Student: The target is a UspA domain-containing protein from Natrialbaceae, possibly just one domain of it. Its sequence is: MVIIAAVDQTEPNDDVVREGRRLADAFGAPLHVVHALDRSTFIELERGQVEDEGETVPLEEVRGMGQTIASEALERIGVEGTPVGLVGEPAEEIIDYADRNDASHIVLGGRSRSPVGKALFGSVTQSVLLNTSRPVVSVHNEEA

The starting binder is an antibody Fv, numbered sequentially along each chain: VH: QVQLVQSGGGVVQPGRSLKLSCLASGYISNNFDFNWVKQRPGRGLEWIGRIELEDDSIHYNQDFKDRFTISRDKSKNTLYLQMNSLRPEDTAVYYCARGPFGGFADWGQGTLVTVSS VL: DIQMTQSPSTLSASVGDRVTITCKASENIRFRLSWYQQKPGKAPKLLIYGAFLLKTGVPSRFSGSGSGTDFTLTISSLQPDDFATYYCGQGYSKSVTFGQGTKVEVK

Modelled complex:
């Protein structure tokens, strides 16, 4: 049983990792911080790598990139956890990872568009909410 | 957040030795290794070597391997650079650094070493 | 060792200009390329790692591109705070190496 916190490179939300750590402590469970790299990013990297040698970028390199992003988030927050890199469509990879590890909770960032209290979810968070049966914790970064 | 605080610099005569320290604070994962970097006045950056946190293996720039030694005290979260047989061309600011993909996100403030008579 | 060659060595620019700095590796380093900014008397500051990943807190006017041997740092609209010296560095091999630097100066 693990707590999963999914971090974003382009819109980092440090409270996702903090909430993940809090839940992990409360349940006596390990925290896994995950980052999934989109396939479109991977395709662009492959184009740059195949010019002379006809080689593709190894998936291990792309997975390592995601793991590195997760590691940076843990170090920036100053909390202990297991950094994990995933490659593929982010919502699908997060859900599959949660199922493989029997996650008790998936912690994700949301975003607030308005001070009138209507929360908006990014596309990854919305897709995870719609397609998992596991408890999801959405952590918003208020910008009033 | 990881912070790196350096000490141990100064003015020394040629032929002498000096030991630099880099104290790390914050959560330190095994994923990002510690490095030493040299910068002579008005010059670019030159990598000296690193110690890998997972297994304490050490890799050196060959230009420094004979005279410089990297070590670590895990109990104090401190990285060391032992510099022997110092020469005037060793006059430089020395940085400890670490970060993702060999990209150094965290840098110490730098330690000035001056080698002159 | 993998040699890193930056171009140009010095670049004169005005606020608002689009600035492009290139870095060429002597052998394939995949995407293990970083960009740094350094101002006098300060430690280098990481801008980009993994050739294109923007370090948290770095303004979005900075971007990186390329892989393999040819890499580019772009500043889309130069700001007064961006006059500095820029370095590339590779972390692919066991030995880390840096480019010689590019000084971005006021025109």

Where does it sit?

Tutor: On a mostly helical surface and its neighbouring loops, where hydrophobic F42, V57 and M65 accompany acidic E61, E72 and E75. Binder residues carry VH or VL; the others are the target's. All structures here are predicted, and every binding outcome is computed from them rather than measured.

Student: Does VL R30N+G50L give the target a stronger partner than the starting design?

Tutor: No, a weaker one is predicted. VL R30 originally rests against P58 and E61, while VL G50 grazes M65. The mutant has no reliable pose, so its contacts are unknown. Leucine may crowd a space that suits glycine, but the two effects cannot be separated here.

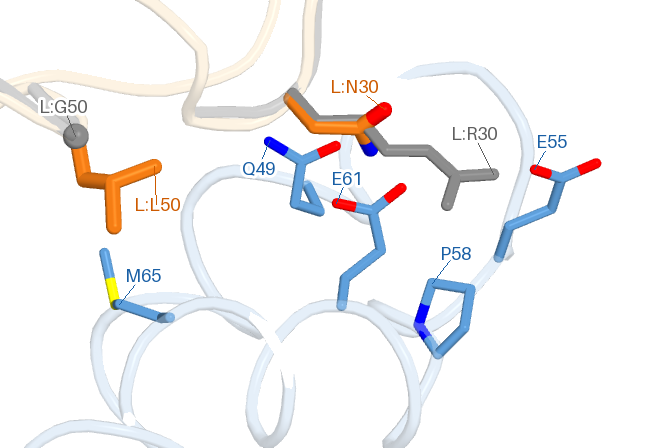
VL R30N+G50L overlaid on the earlier pose, with old side chains gray, new ones orange, and target Q49, E55, P58, E61 and M65 blue. Each close-up shows one of several predicted models, with close polar atoms joined by dashes; the text follows the consensus of the predictions, so the two can differ.

Student: Verdict on VL F52Y?

Tutor: Detrimental, by prediction. VL F52 in CDR-L2 lies against L45 and M65, and with tyrosine the complex cannot be placed confidently. The only addition is a hydroxyl, which suggests that this greasy patch lacks either the room or a polar partner for it.

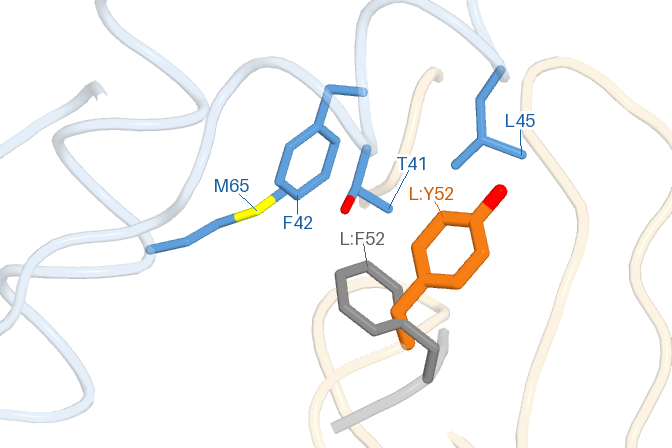
VL F52Y with target T41, F42, L45 and M65.

Student: In what direction, if any, would VL R30S move binding?

Tutor: Predicted binding stays about put, so the starting design remains the current lead. Serine trades arginine's packing against P58 and E61 for a hydrogen bond to E61. Apparently this CDR-L1 position does not need a positive charge, despite the nearby acid.

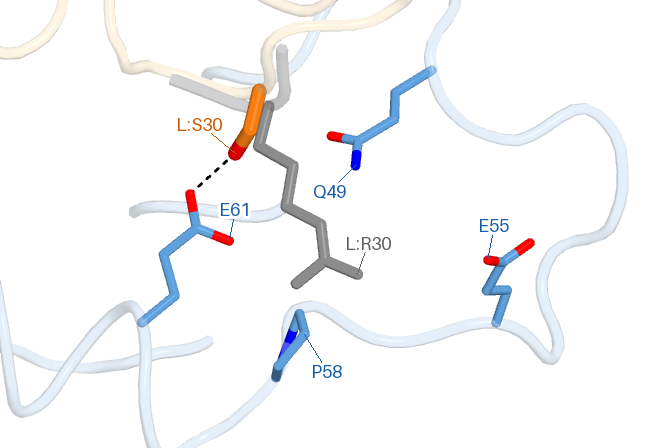
VL R30S with target Q49, E55, P58 and E61.

Student: Does VL Y49K+F52V+T56V cost us anything in binding?

Tutor: Yes, a large loss is predicted. In the current lead, VL Y49 hydrogen-bonds to E72, VL F52 covers L45 and M65, and VL T56 hydrogen-bonds to R76. No dependable pose emerges for the mutant. It removes two rings and both hydrogen-bonding hydroxyls, any of which could matter.

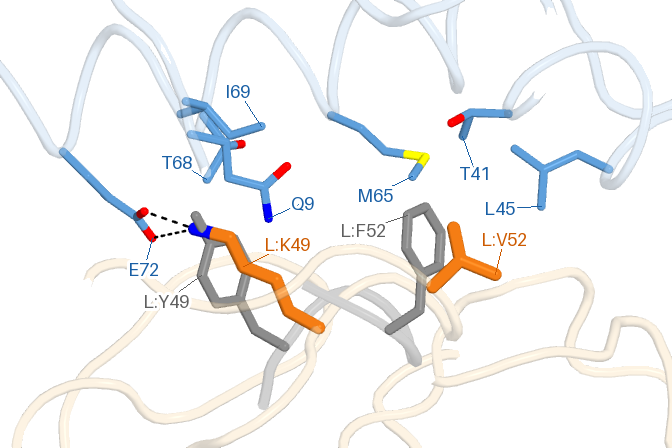
VL Y49K+F52V with target L45, M65, T68 and E72.

Student: Would VL R30E+L53R make a stronger partner than the current lead?

Tutor: No, a far weaker one is expected, with no trustworthy pose. VL L53 normally nestles against Q9 and M65, so arginine would bring charge onto a partly hydrophobic surface. Meanwhile, VL E30 could repel E61. Both explanations are inferences.

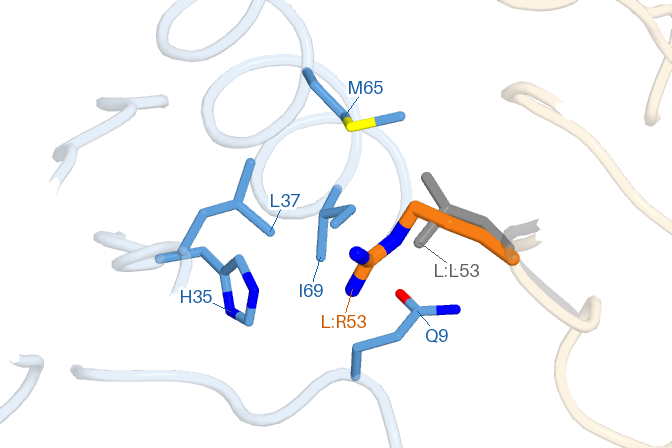
VL L53R overlaid on the earlier pose, with target Q9, L37, M65 and I69.

Student: Verdict on VH F101H + VL F31V+L53E?

Tutor: Strongly detrimental in the prediction. All three original residues meet M65, with VH F101 also reaching G64, VL F31 reaching V57, and VL L53 reaching Q9. The new arrangement is uncertain, but smaller or more polar side chains plausibly dismantle the hydrophobic enclosure around the methionine.

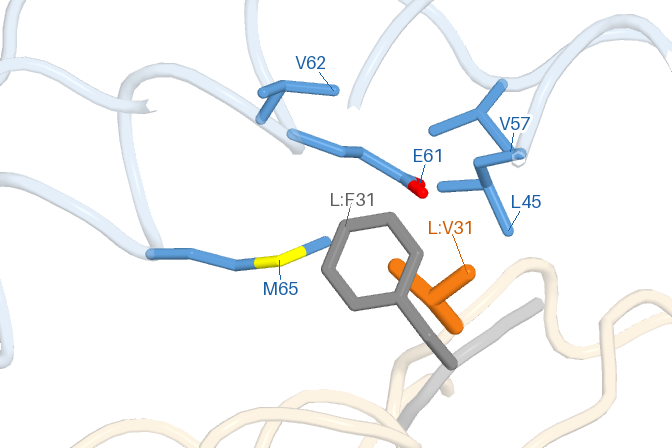
VL F31V with target L45, V57, E61, V62 and M65.

Student: Which way, if any, does VL R30F move binding?

Tutor: Upward, as modelled, and this becomes the current lead. Phenylalanine keeps the contacts with P58 and E61 and adds V57. A flat, nonpolar ring suits valine and proline, which may explain why it helps where serine's hydrogen bond only breaks even.

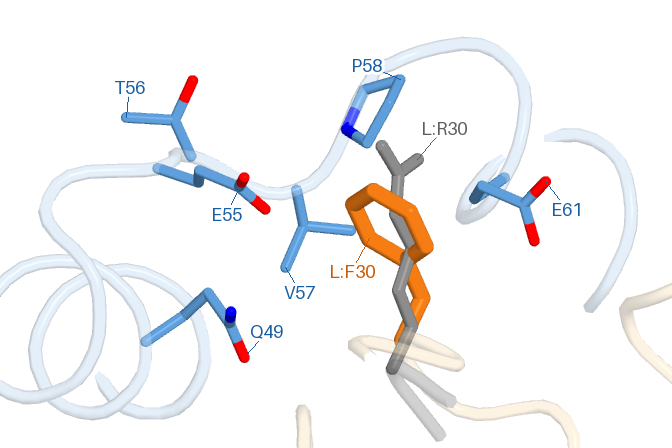
VL R30F with target V57, P58 and E61.

Student: Is there a binding cost to VH S29Q + VL L33F?

Tutor: No, it gains predicted binding, and both substitutions join the current lead. VH S29 in CDR-H1 contacts only E75. Glutamine keeps the backbone hydrogen bond there, gives up the other hydrogen bond, and stretches across S71, L74, E75 and P83, while VH Y27 loses contact with E75. VL position 33 has no steady target contact before or after. The wider reach is a plausible cause, though VL F33 could help indirectly.

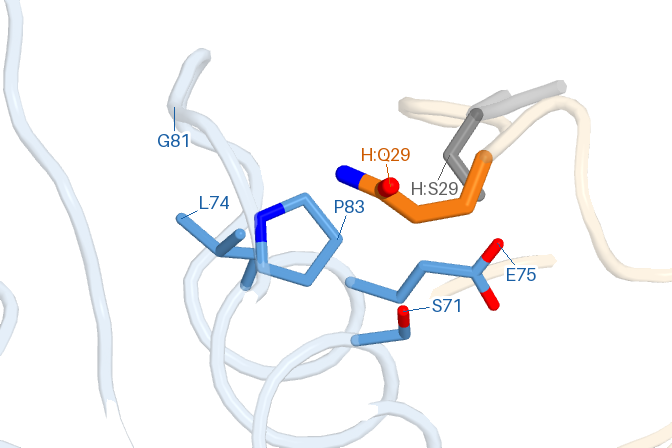
VH S29Q with target S71, L74, E75 and P83.

Student: Does the target get a stronger partner from VH N31Q+F32K?

Tutor: No, a much weaker one is predicted. VH N31's hydrogen bond to S71 gives way to a glancing contact with E75. VH F32 spans T68, S71, E72 and E75, whereas lysine merely brushes Q67. VH Q29 also loses its S71 packing and backbone bond to E75. Adding positive charge near this acidic helix seems a poor exchange for a close fit.

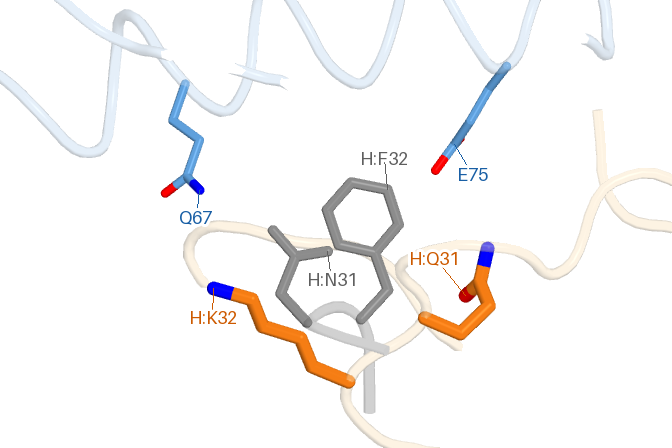
VH N31Q+F32K, with the old binder overlaid on the new pose beside target Q67 and E75.

Student: Verdict on VL Y49I?

Tutor: Severely detrimental, by prediction. This framework tyrosine hydrogen-bonds to E72, and the mutant has no convincing pose. Isoleucine lacks the hydroxyl, is shorter, and branches next to the backbone, so either the missing bond or the altered shape could be responsible.

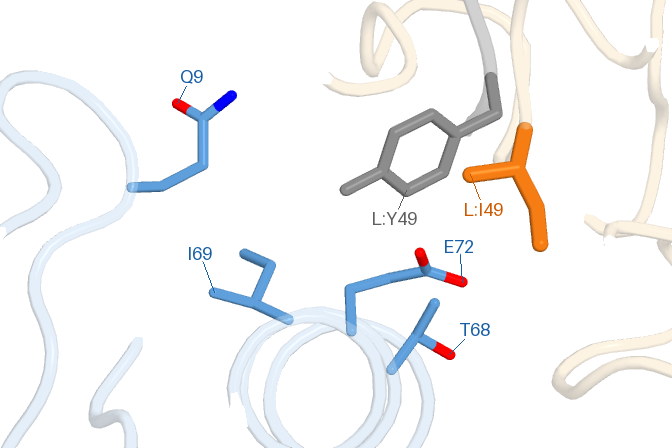
VL Y49I with target Q9, T68, I69 and E72.

Student: In what direction, if any, would VH Y27F+N31K + VL N28L move binding?

Tutor: Sharply downward in the prediction. In the current lead, VH Y27 lies along the loop of G78, V79 and E80, VH N31 hydrogen-bonds to S71, and VL N28 to E55. The mutant's contacts are unresolved. Replacing both asparagines may remove polar anchors at opposite ends of the site, but the lost tyrosine hydroxyl could matter too.

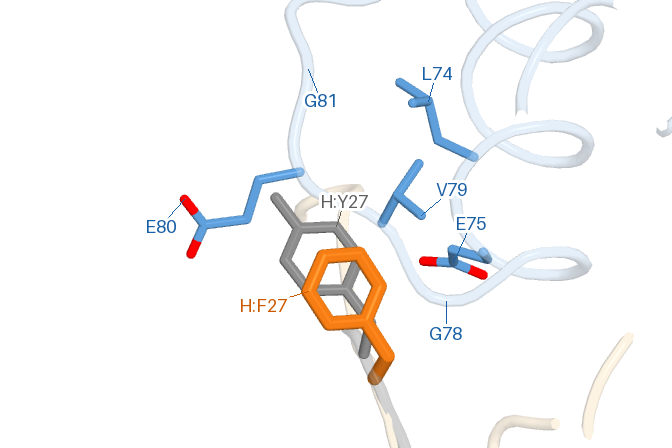
VH Y27F with target L74, E75, G78, V79 and E80.

Student: Does VH N30T+P100I + VL K55H cost us any binding?

Tutor: No, a gain is predicted, and all three enter the current lead. VH I100 in CDR-H3 meets T68 and E72, as proline does, and VH position 30 still has no steady target contact. VL H55 gives up lysine's salt bridge to E72, while VH R98 switches its bridge from E75 to E72. VH F32 loses T68 and S71. These contacts do not clearly explain the gain.

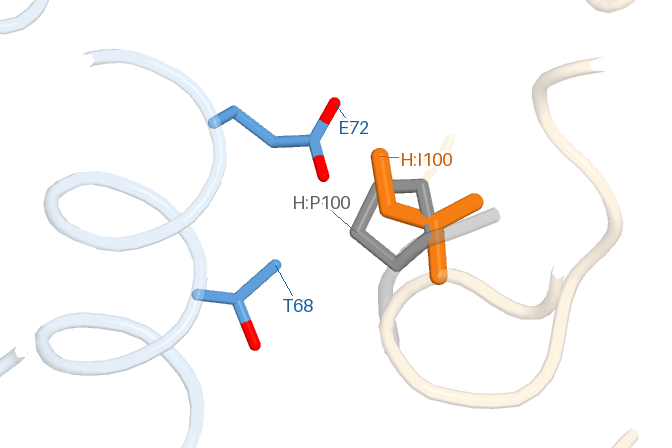
VH P100I with target T68 and E72.

Student: Is VL R32L+Y49G a stronger partner than the current lead?

Tutor: No, it is modelled as far weaker, and its placement is unreliable. VL R32 forms a salt bridge with E61, and VL Y49 now leans on T68. Leucine cannot pair with an acid, and glycine would probably leave a gap where the ring sits. Either could contribute.

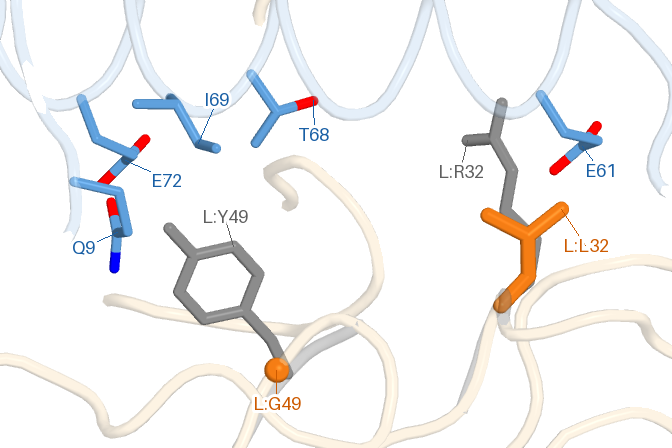
VL R32L+Y49G overlaid on the earlier pose, with target E61, T68, I69 and E72.

Student: Verdict on VL Y49N+T56E?

Tutor: Detrimental, as computed. VL N49 only skims T68, and VL E56 lies against R76 as threonine does, without forming the salt bridge its charge might suggest. VH R98 returns from E72 to E75, VH I100 loses E72, and VL L53 loses M65. The pair appears to loosen the surrounding packing.

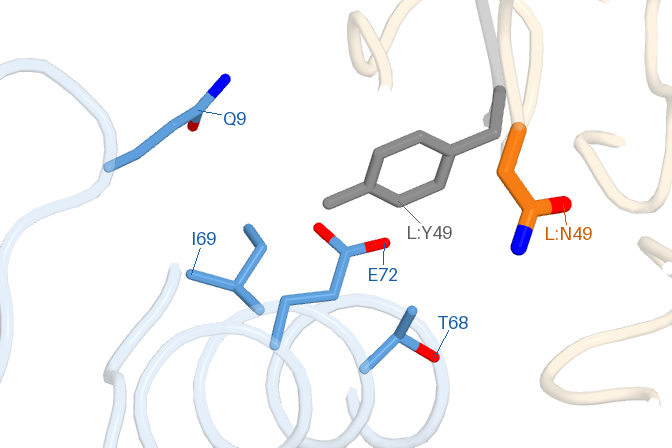
VL Y49N with target Q9, T68, I69 and E72.

Student: Which way, if any, would VL F30Y+Y49L+Y92H shift binding?

Tutor: Neither way; predicted binding is about level, and the current lead stays. VL Y30 retains V57 and P58 and adds E61, which VL F30 no longer contacts in this lead. VL L49 has only faint contact with T68 and E72, and VL H92 loses tyrosine's marginal contact with E61. Gains may offset losses, but tyrosine at VL position 49 is evidently replaceable in this combination.

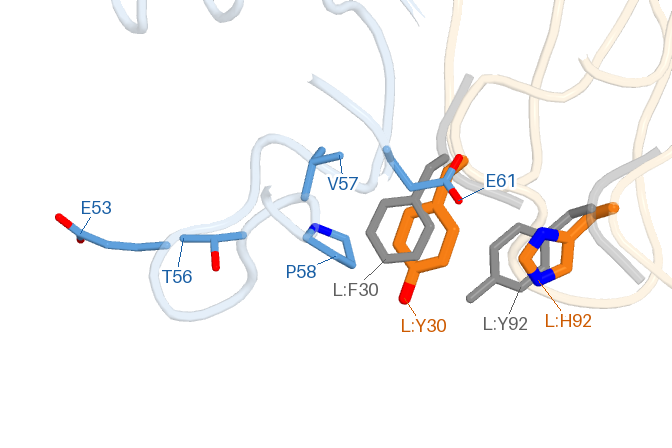
VL F30Y+Y92H with target V57, P58 and E61.

Student: Does VL G50R cost anything?

Tutor: Yes, a great deal of predicted binding is lost, and no credible pose remains. VL G50 sits at the edge of M65, where a long, charged side chain probably cannot fit. Crowding would also agree with the earlier mutant containing VL G50L.

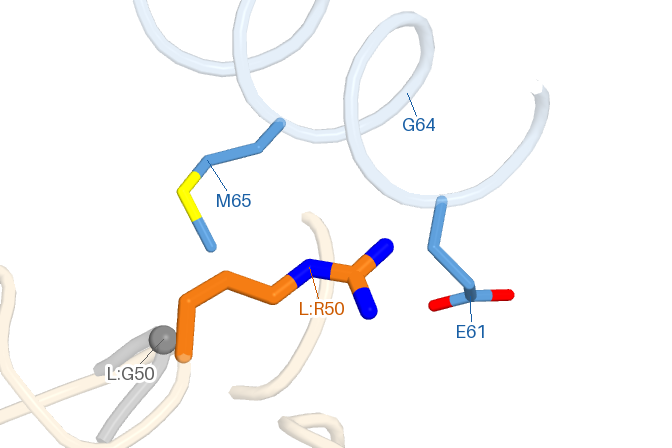
VL G50R overlaid on the earlier pose, with target E61, G64 and M65.

Student: Does VH F101N + VL R32K+F52L give the target a stronger partner?

Tutor: No, a far weaker one is predicted, with its geometry undetermined. In the current lead, VH F101 covers G64, M65 and T68, VL F52 meets F42 and M65, and VL R32 pairs with E61. Losing two rings around M65 is a plausible cause, though lysine may also fail to reproduce arginine's reach and bonding geometry.

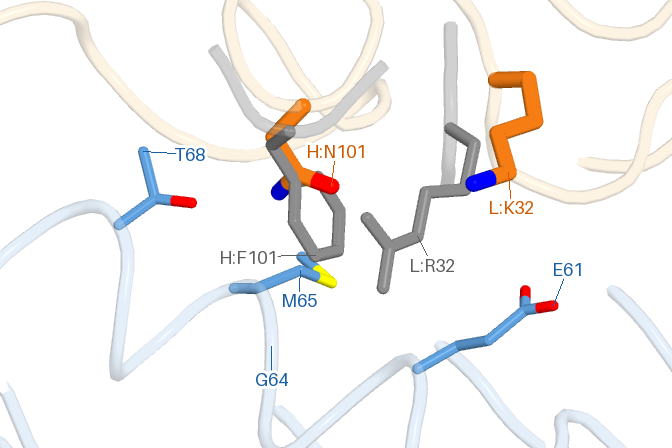
VH F101N + VL R32K with target E61, G64, M65 and T68.

Student: Which design comes out best overall?

Tutor: The one carrying VH S29Q+N30T+P100I and VL R30F+L33F+K55H. It is predicted to bind far better than the start, with moderate confidence in its interface. Its sequence is: VH: QVQLVQSGGGVVQPGRSLKLSCLASGYIQTNFDFNWVKQRPGRGLEWIGRIELEDDSIHYNQDFKDRFTISRDKSKNTLYLQMNSLRPEDTAVYYCARGIFGGFADWGQGTLVTVSS VL: DIQMTQSPSTLSASVGDRVTITCKASENIFFRFSWYQQKPGKAPKLLIYGAFLLHTGVPSRFSGSGSGTDFTLTISSLQPDDFATYYCGQGYSKSVTFGQGTKVEVK

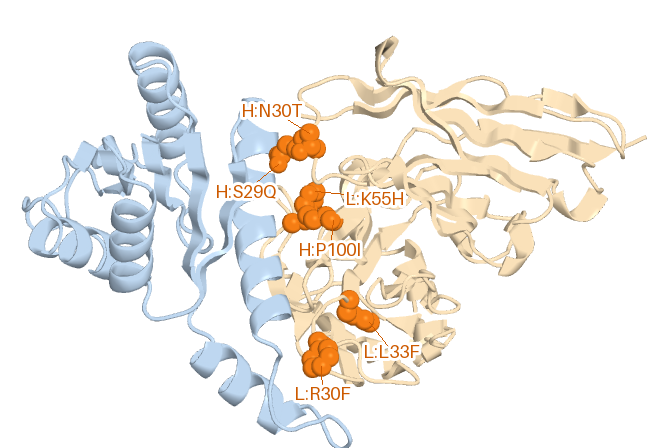
The final complex, with the target pale blue, the binder pale orange, and side chains that differ from the start as orange spheres.

Student: What does this target want from a binder?

Tutor: The predictions favor a hydrophobic enclosure around M65, built from VH F101 and VL F31, F52 and L53, with tiny VL G50 leaving room. Beside it, they favor an aromatic ring at VL position 30 against V57 and P58, and the best design keeps VL R32 paired with E61.

Farther along the helix, the favored design places VL Y49 and VH I100 against T68, VH R98 opposite E72, and VH F32 against E75. The amides of VH Q29 and N31 hydrogen-bond to S71, and VH Y27 covers the following loop. Many of these positions change only in combination, so their individual importance is less certain.

The clearest things to avoid are a hydroxyl on VL F52, a bulky side chain replacing VL G50, and isoleucine replacing VL Y49, where tyrosine remains the safest choice. Combinations that shrink the residues around M65 or make them polar also fare badly. Although the site is acidic, the predictions favor preserving close packing over exchanging it for extra positive charge.